Biochemist: The target is a DUF1858 domain-containing protein from Peptostreptococcus: MSNLKSEEVFLESRSGIRLDTPVRELFEKFSYLKEYLVMVNPKFNQLKSMASIGGLDKMTVSDLADLGNMPAESIIYMMESRISED

The starting design is a 71-residue helical minibinder: SELRARVRFFLIVAERFEDLDDLRFFKDGLAEHVRENAAGNGMTEEEAEELVEAANRRIELLLRELAVALS

Here is the predicted structure of the unmutated complex.
Amino acid sequence: MSNLKSEEVFLESRSGIRLDTPVRELFEKFSYLKEYLVMVNPKFNQLKSMASIGGLDKMTVSDLADLGNMPAESIIYMMESRISED
Amino acid sequence: SELRARVRFFLIVAERFEDLDDLRFFKDGLAEHVRENAAGNGMTEEEAEELVEAANRRIELLLRELAVALS
């Protein structure tokens, strides 16, 4: 039997966000997301510090999930929800 | 403490630098971050400097490894 679901549900969202998406690329494409994340979860306040010392360029969406102590699917859903309101 | 956990996360990010000058800037910035936030996290000046020293020691090792990789 073949697996007909090879194209199914992966951590690539409607806007093409993946776990390995660089955070710099994400925030350049959706400039409001950094401030939005800081507003909804105080653990993301560290993004300002990380950005100021050049660390943001070395982070991915997976690292955002770790920073926010939340499932990767949840952070992607949260960001997609904000993007859809734009 | 929250600051110690934050430093641990920053040190994981430090492992991903591929440019010596960028990593040196990151090292100095992390040290400054610790010093600026120590009092707000209930750390004494001595505790803060110990954390800075530990972070610097880790990043200095990363700098040596990176320099070898680039040679």

Where does it sit?

Structural biologist: On a mostly helical site running from target Lys43 to Asn69. Every structure and effect on binding here is a computed prediction, presumably reasonable but never measured. Each trial changes the best binder so far, the incumbent, and is compared with it.

Biochemist: What is the verdict on threonine in place of Arg6?

Structural biologist: Predicted to be highly beneficial, so it becomes the incumbent. Either residue, in helix 1, rests against target Gln46, and binder Val13 now also reaches target Lys58. The contacts hardly explain so large a gain.

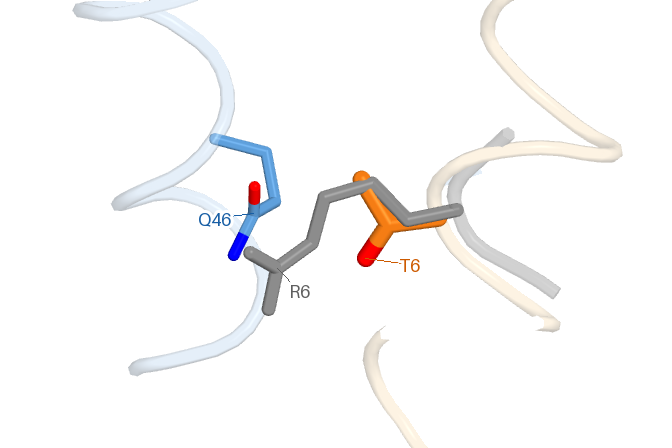
Threonine (orange) in place of Arg6 (gray), beside target Gln46 (blue). These views use one predicted model apiece and draw its polar contacts as dashes; the text counts only contacts that most of the models share.

Biochemist: Up, down or flat: valine in place of Thr6, with isoleucine in place of Val52?

Structural biologist: Predicted binding is flat, and neither is kept. Valine still meets target Gln46, suggesting threonine's hydroxyl is dispensable, though binder Phe10 loses target Ser49. Binder position 52, in helix 3, makes no lasting contact either way.

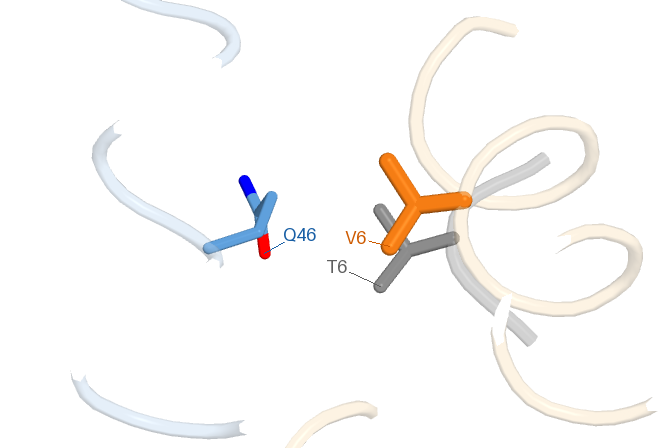
Valine in place of Thr6, beside target Gln46.

Biochemist: Good or bad: arginine in place of Ile12, with serine in place of Ala55?

Structural biologist: Good for predicted binding, and both carry forward. Neither old residue engages the target, nor does Ser55, but Arg12 forms a salt bridge from helix 1 to target Asp66. That plausibly outweighs a lost bridge between binder Glu2 and target Lys43, although the changes aren't separated.

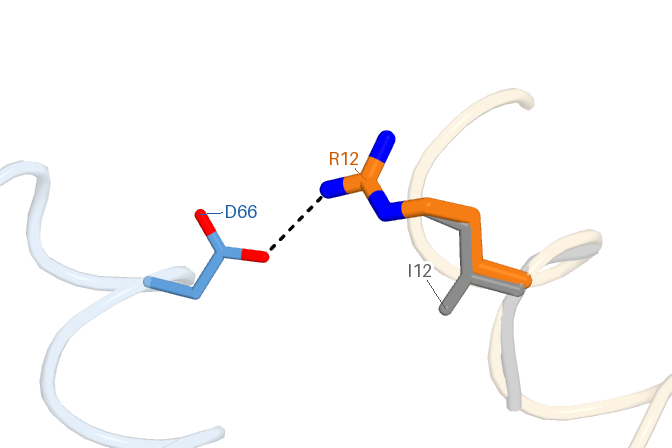
Arginine in place of Ile12, beside target Asp66.

Biochemist: Assume glutamate in place of Leu61. Is binding predicted to drop?

Structural biologist: No, it's predicted to stay level, and the incumbent stands. This helix 3 position lies outside the interface with either residue.

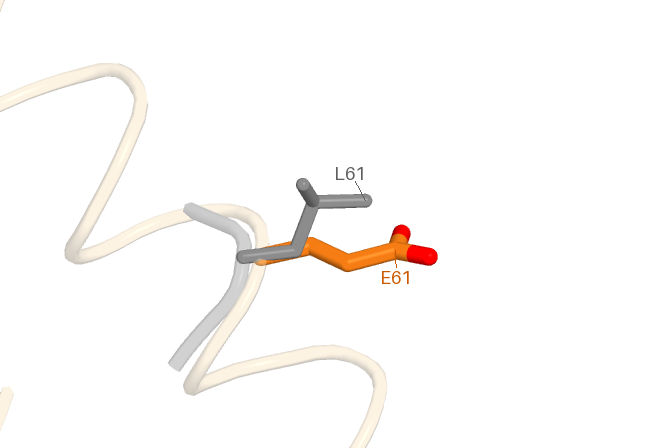
Glutamate in place of Leu61, with no target residue close enough to draw.

Biochemist: Does tryptophan in place of Phe26 gain or lose affinity?

Structural biologist: It loses predicted affinity heavily. Phe26, in helix 2, nestles against target Met50, Ile53 and Gly55, whereas the variant cannot be placed reliably. The larger ring probably doesn't fit.

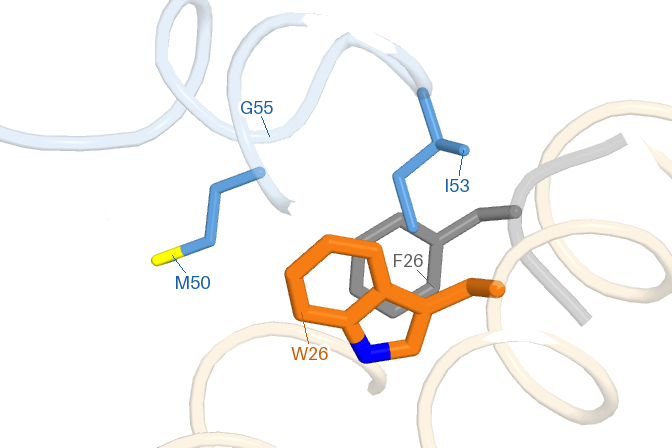
Tryptophan in place of Phe26, near target Met50, Ile53 and Gly55.

Biochemist: Your verdict on asparagine in place of Arg12, with valine in place of Phe25?

Structural biologist: Detrimental, by prediction. Neutral asparagine gives up the salt bridge to target Asp66, and valine, in helix 2, only grazes target Ile53, where the ring makes solid contact. Either loss could be responsible.

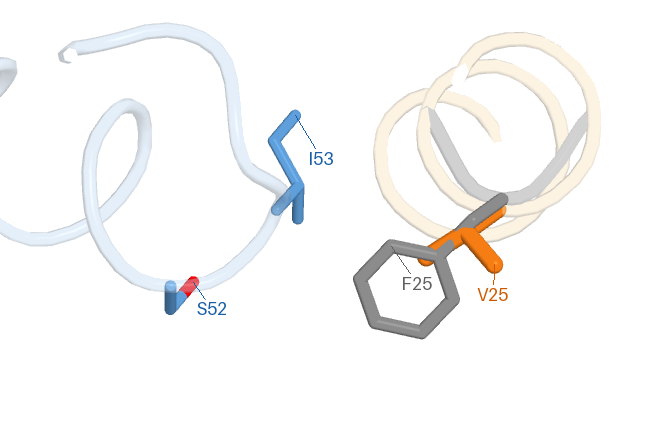
Valine in place of Phe25, near target Ser52 and Ile53.

Biochemist: Up, down or flat: tyrosine in place of Phe9, with glutamate in place of Arg16?

Structural biologist: Predicted binding is far down, with no dependable pose. In the incumbent's helix 1, Phe9 lies against target Met50, Met59, Asp66 and Leu67, while Arg16 pairs with target Asp63 and hydrogen-bonds to the backbone of target Lys58. The added hydroxyl or the reversed charge could hurt.

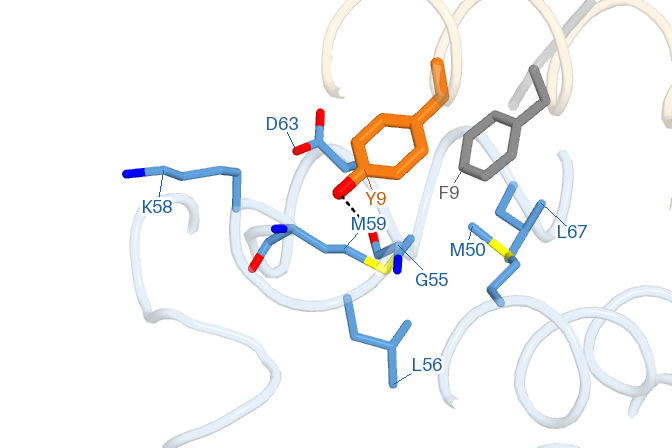
Tyrosine in place of Phe9, with target residues including Met50, Met59 and Leu67.

Biochemist: Good or bad: aspartate in place of Val13?

Structural biologist: Very bad for modelled binding. Val13, in helix 1, tucks against target Met50, Gly55 and Lys58; with aspartate, the complex is uncertain. Burying a charge there is probably costly.

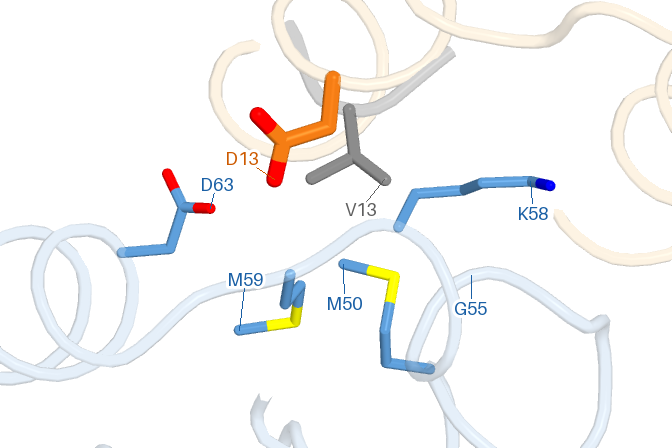
Aspartate in place of Val13, laid onto the earlier pose, near target Met50, Gly55 and Lys58.

Biochemist: Assume tyrosine in place of Phe9 alone. Is binding predicted to drop?

Structural biologist: Yes, it's predicted to drop steeply, again without a trustworthy pose. The hydroxyl is enough, perhaps because it adds length and polarity beside the target's hydrophobic Met50, Met59 and Leu67.

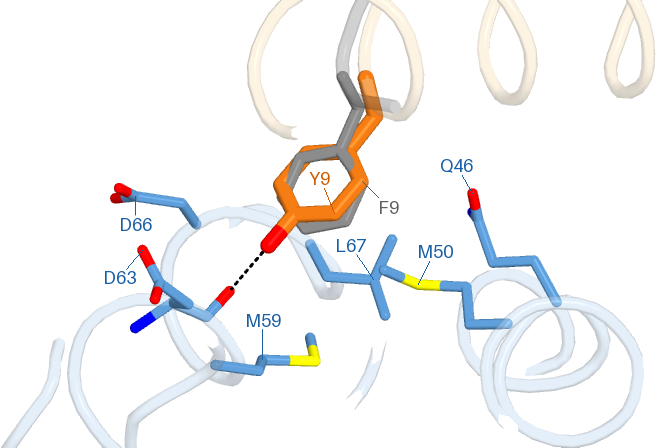
Tyrosine in place of Phe9, near target Met50, Met59, Asp66 and Leu67.

Biochemist: Does leucine in place of Phe10, with tryptophan in place of Arg16, gain or lose affinity?

Structural biologist: It's expected to lose a great deal, and no clear arrangement emerges. Phe10, in helix 1, covers target Gln46, Ser49, Met50 and Ile53. Leucine may cover them poorly, or tryptophan may crowd target Lys58; this trial can't say which.

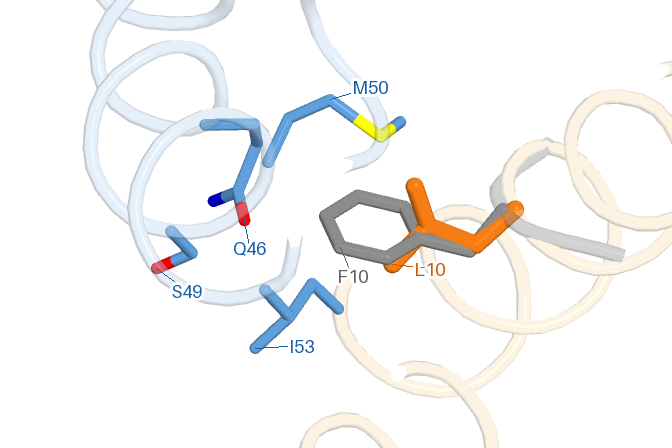
Leucine in place of Phe10, laid onto the earlier pose, near target Gln46, Ser49, Met50 and Ile53.

Biochemist: The verdict on leucine in place of Val13?

Structural biologist: Predicted to be strongly detrimental. Leucine trades target Met50 for Met59. Binder Phe17 loses target Gly54 and Gly55, and binder Phe10 loses target Ser49, although binder Thr6 gains a hydrogen bond to target Gln46. The extra bulk seems to push neighbouring residues off the surface.

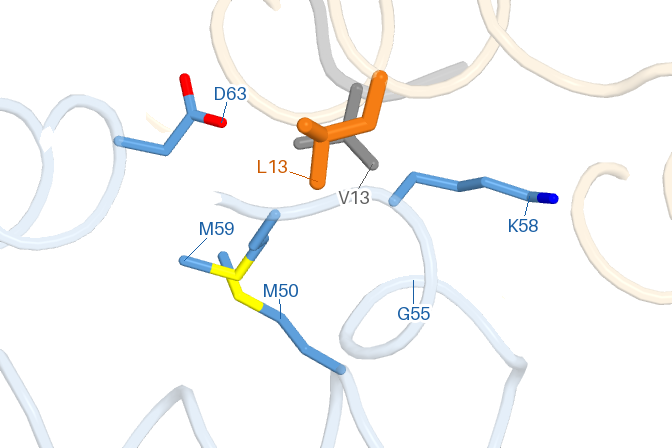
Leucine in place of Val13, near target Met50, Gly55, Lys58 and Met59.

Biochemist: Up, down or flat: tyrosine in place of Phe17?

Structural biologist: Sharply down, in the prediction. Phe17, in a loop, leans on target Gly54, Gly55 and Lys58. Tyrosine keeps the lysine contact but swaps the glycine packing for a hydrogen bond to the Gly54 backbone. Binder Val13 shifts its contacts and binder Arg16 loses its backbone hydrogen bond, so accommodating the hydroxyl apparently disturbs the fit.

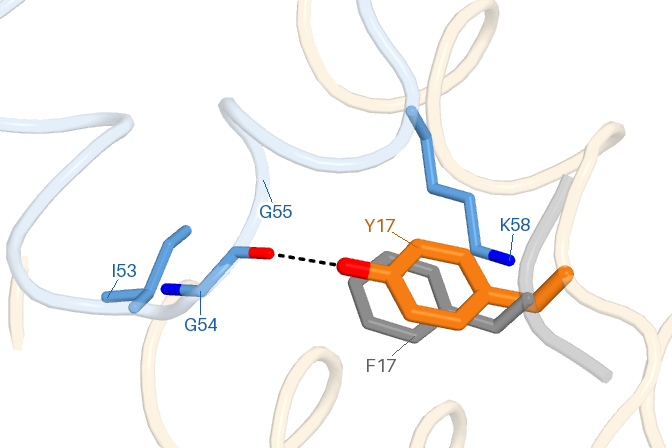
Tyrosine in place of Phe17, near target Gly54, Gly55 and Lys58.

Biochemist: Good or bad: valine in place of Phe9?

Structural biologist: Good for computed binding, and it joins the incumbent. Valine keeps target Asp66 and Leu67 but releases the methionines. Binder Arg12 adds a salt bridge to target Asp63, and binder Thr6 and His33 gain contacts with target Gln46, while binder Phe10 loses target Ser49. A smaller side chain may let helix 1 settle better.

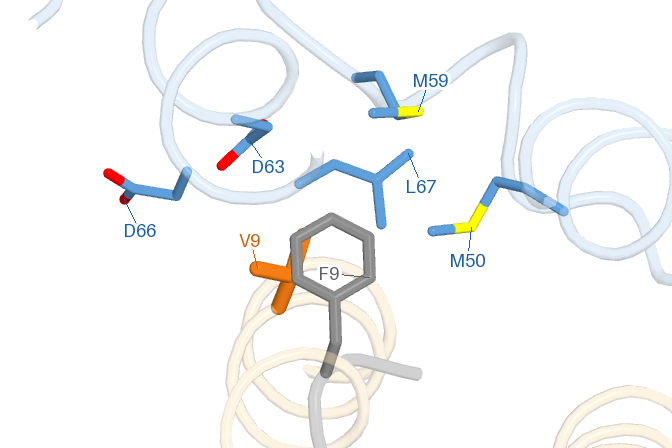
Valine in place of Phe9, near target Met50, Met59, Asp66 and Leu67.

Biochemist: Assume leucine in place of Gly29. Is binding predicted to drop?

Structural biologist: Yes, a large drop is predicted. Glycine, in helix 2, just brushes target Ile53. Leucine presses on target Ser49 and Ile53, but binder Val9, Phe10 and Val13 lose target Leu67, Ile53 and Gly55, respectively. It probably acts as a wedge.

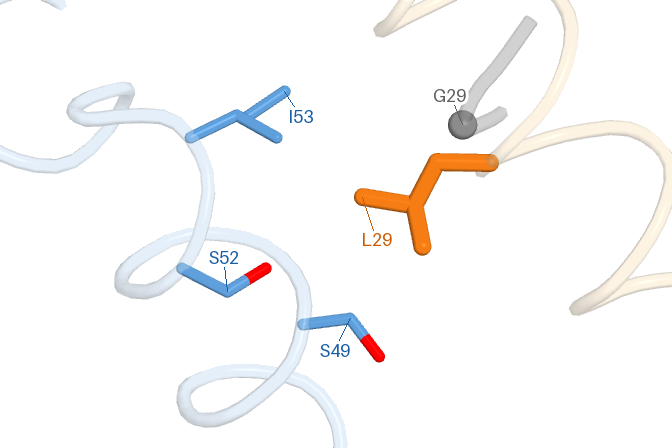
Leucine in place of Gly29, near target Ser49, Ser52 and Ile53.

Biochemist: Does phenylalanine in place of His33 gain or lose affinity?

Structural biologist: Neither; predicted affinity is about unchanged, and histidine stays. Both rings reach from helix 2 onto target Gln46 and Ser49. Only histidine hydrogen-bonds to them, so those bonds appear optional.

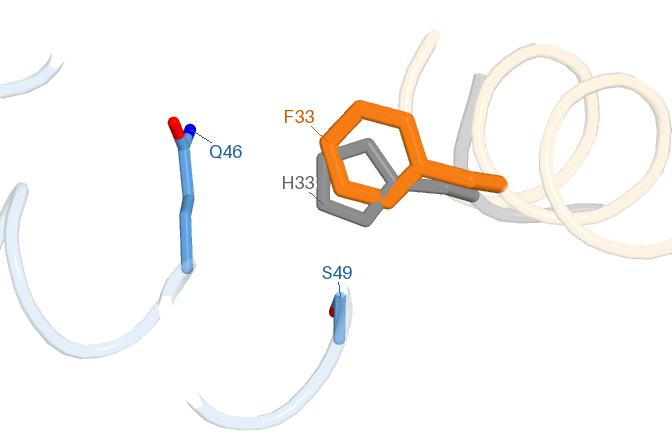
Phenylalanine in place of His33, beside target Gln46 and Ser49.

Biochemist: Your verdict on lysines in place of both Val9 and Val13?

Structural biologist: Predicted to be very detrimental, with no convincing complex. Val9 meets target Asp66 and Leu67, and Val13 meets target Met50 and Gly55. Long, charged side chains probably suit such close packing badly, though neither change can be singled out.

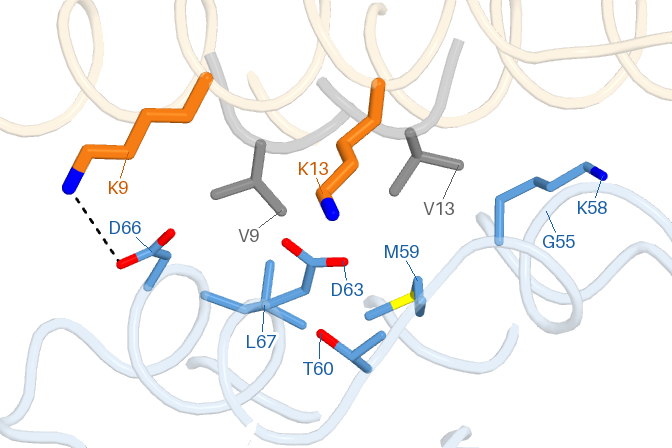
Lysines in place of Val9 and Val13, with target residues including Gly55, Asp66 and Leu67.

Biochemist: Up, down or flat: glutamate in place of Asp22?

Structural biologist: Flat, by prediction, so it isn't kept. Aspartate, in helix 2, has no stable target partner, and the longer glutamate only skims target Lys58, apparently too lightly to matter.

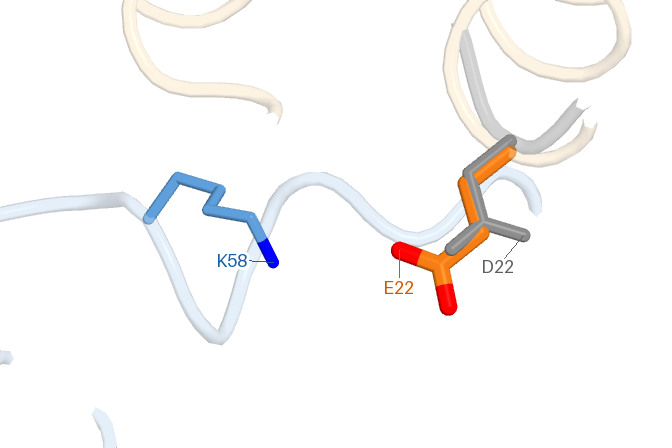
Glutamate in place of Asp22, near target Lys58.

Biochemist: Good or bad: methionine in place of Val9, with histidine in place of Phe10?

Structural biologist: Very bad for predicted binding, and the placement is unreliable. Polar histidine may be a poor partner for target Met50 and Ile53, or methionine may fit awkwardly beside target Leu67. The effects can't be separated.

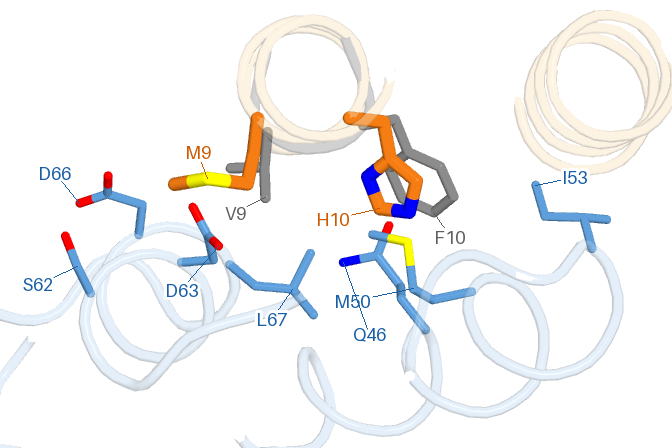
Methionine in place of Val9 and histidine in place of Phe10, laid onto the earlier pose, near target Met50, Ile53 and Leu67.

Biochemist: Assume alanine in place of Arg16. Is binding predicted to drop?

Structural biologist: No, it's predicted to hold level, and the incumbent remains. Alanine still touches target Lys58 but forfeits the hydrogen bond to its backbone and the salt bridge to target Asp63. Binder Arg12 also pairs with that aspartate in the incumbent, which may make the bridge redundant.

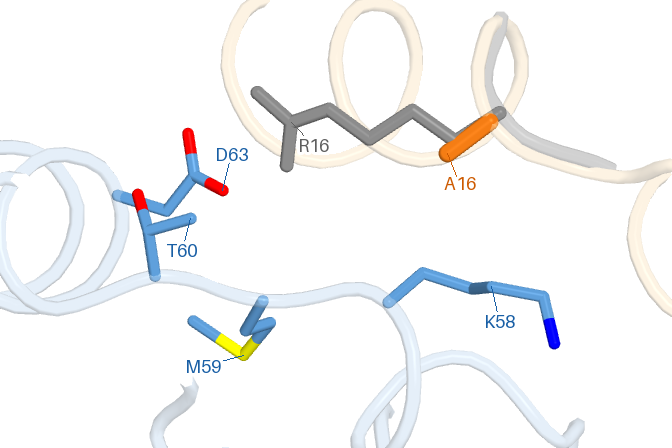
Alanine in place of Arg16, near target Lys58 and Asp63.

Biochemist: Which design ranks best overall?

Structural biologist: The one carrying Thr6, Val9, Arg12 and Ser55. It has a confidently modelled interface and is predicted to bind far better than the start: SELRATVRVFLRVAERFEDLDDLRFFKDGLAEHVRENAAGNGMTEEEAEELVEASNRRIELLLRELAVALS

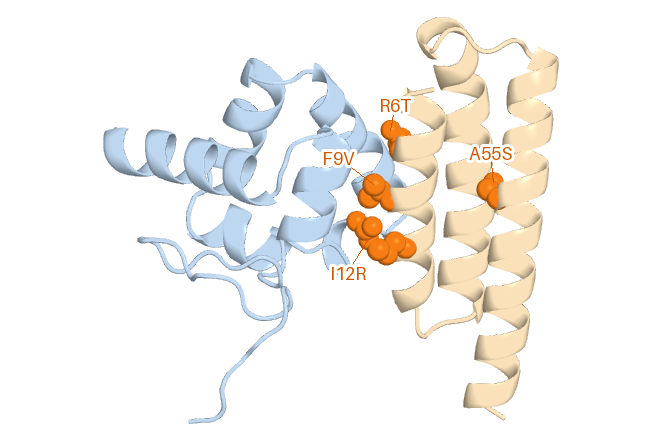
The final complex, with the target pale blue, the binder pale orange and side chains that differ from the start as orange spheres.

Biochemist: So what does this target want from a binder?

Structural biologist: The predictions favor a closely fitted hydrophobic face over the target's Met50, Ile53 and adjoining glycines. On the binder, that means valine at 13 and phenylalanine at 17 and 26, and probably at 10 and 25, which change only alongside other positions. They also favor compact side chains nearby: threonine or valine at 6, valine at 9 and glycine at 29. Arginine at 12, facing target Asp63 and Asp66, probably helps, whereas the polar bonds of binder Arg16 and His33 each look dispensable. They disfavor extra bulk at 13, 26 and 29, tyrosine at 9 and 17, and charge at 13.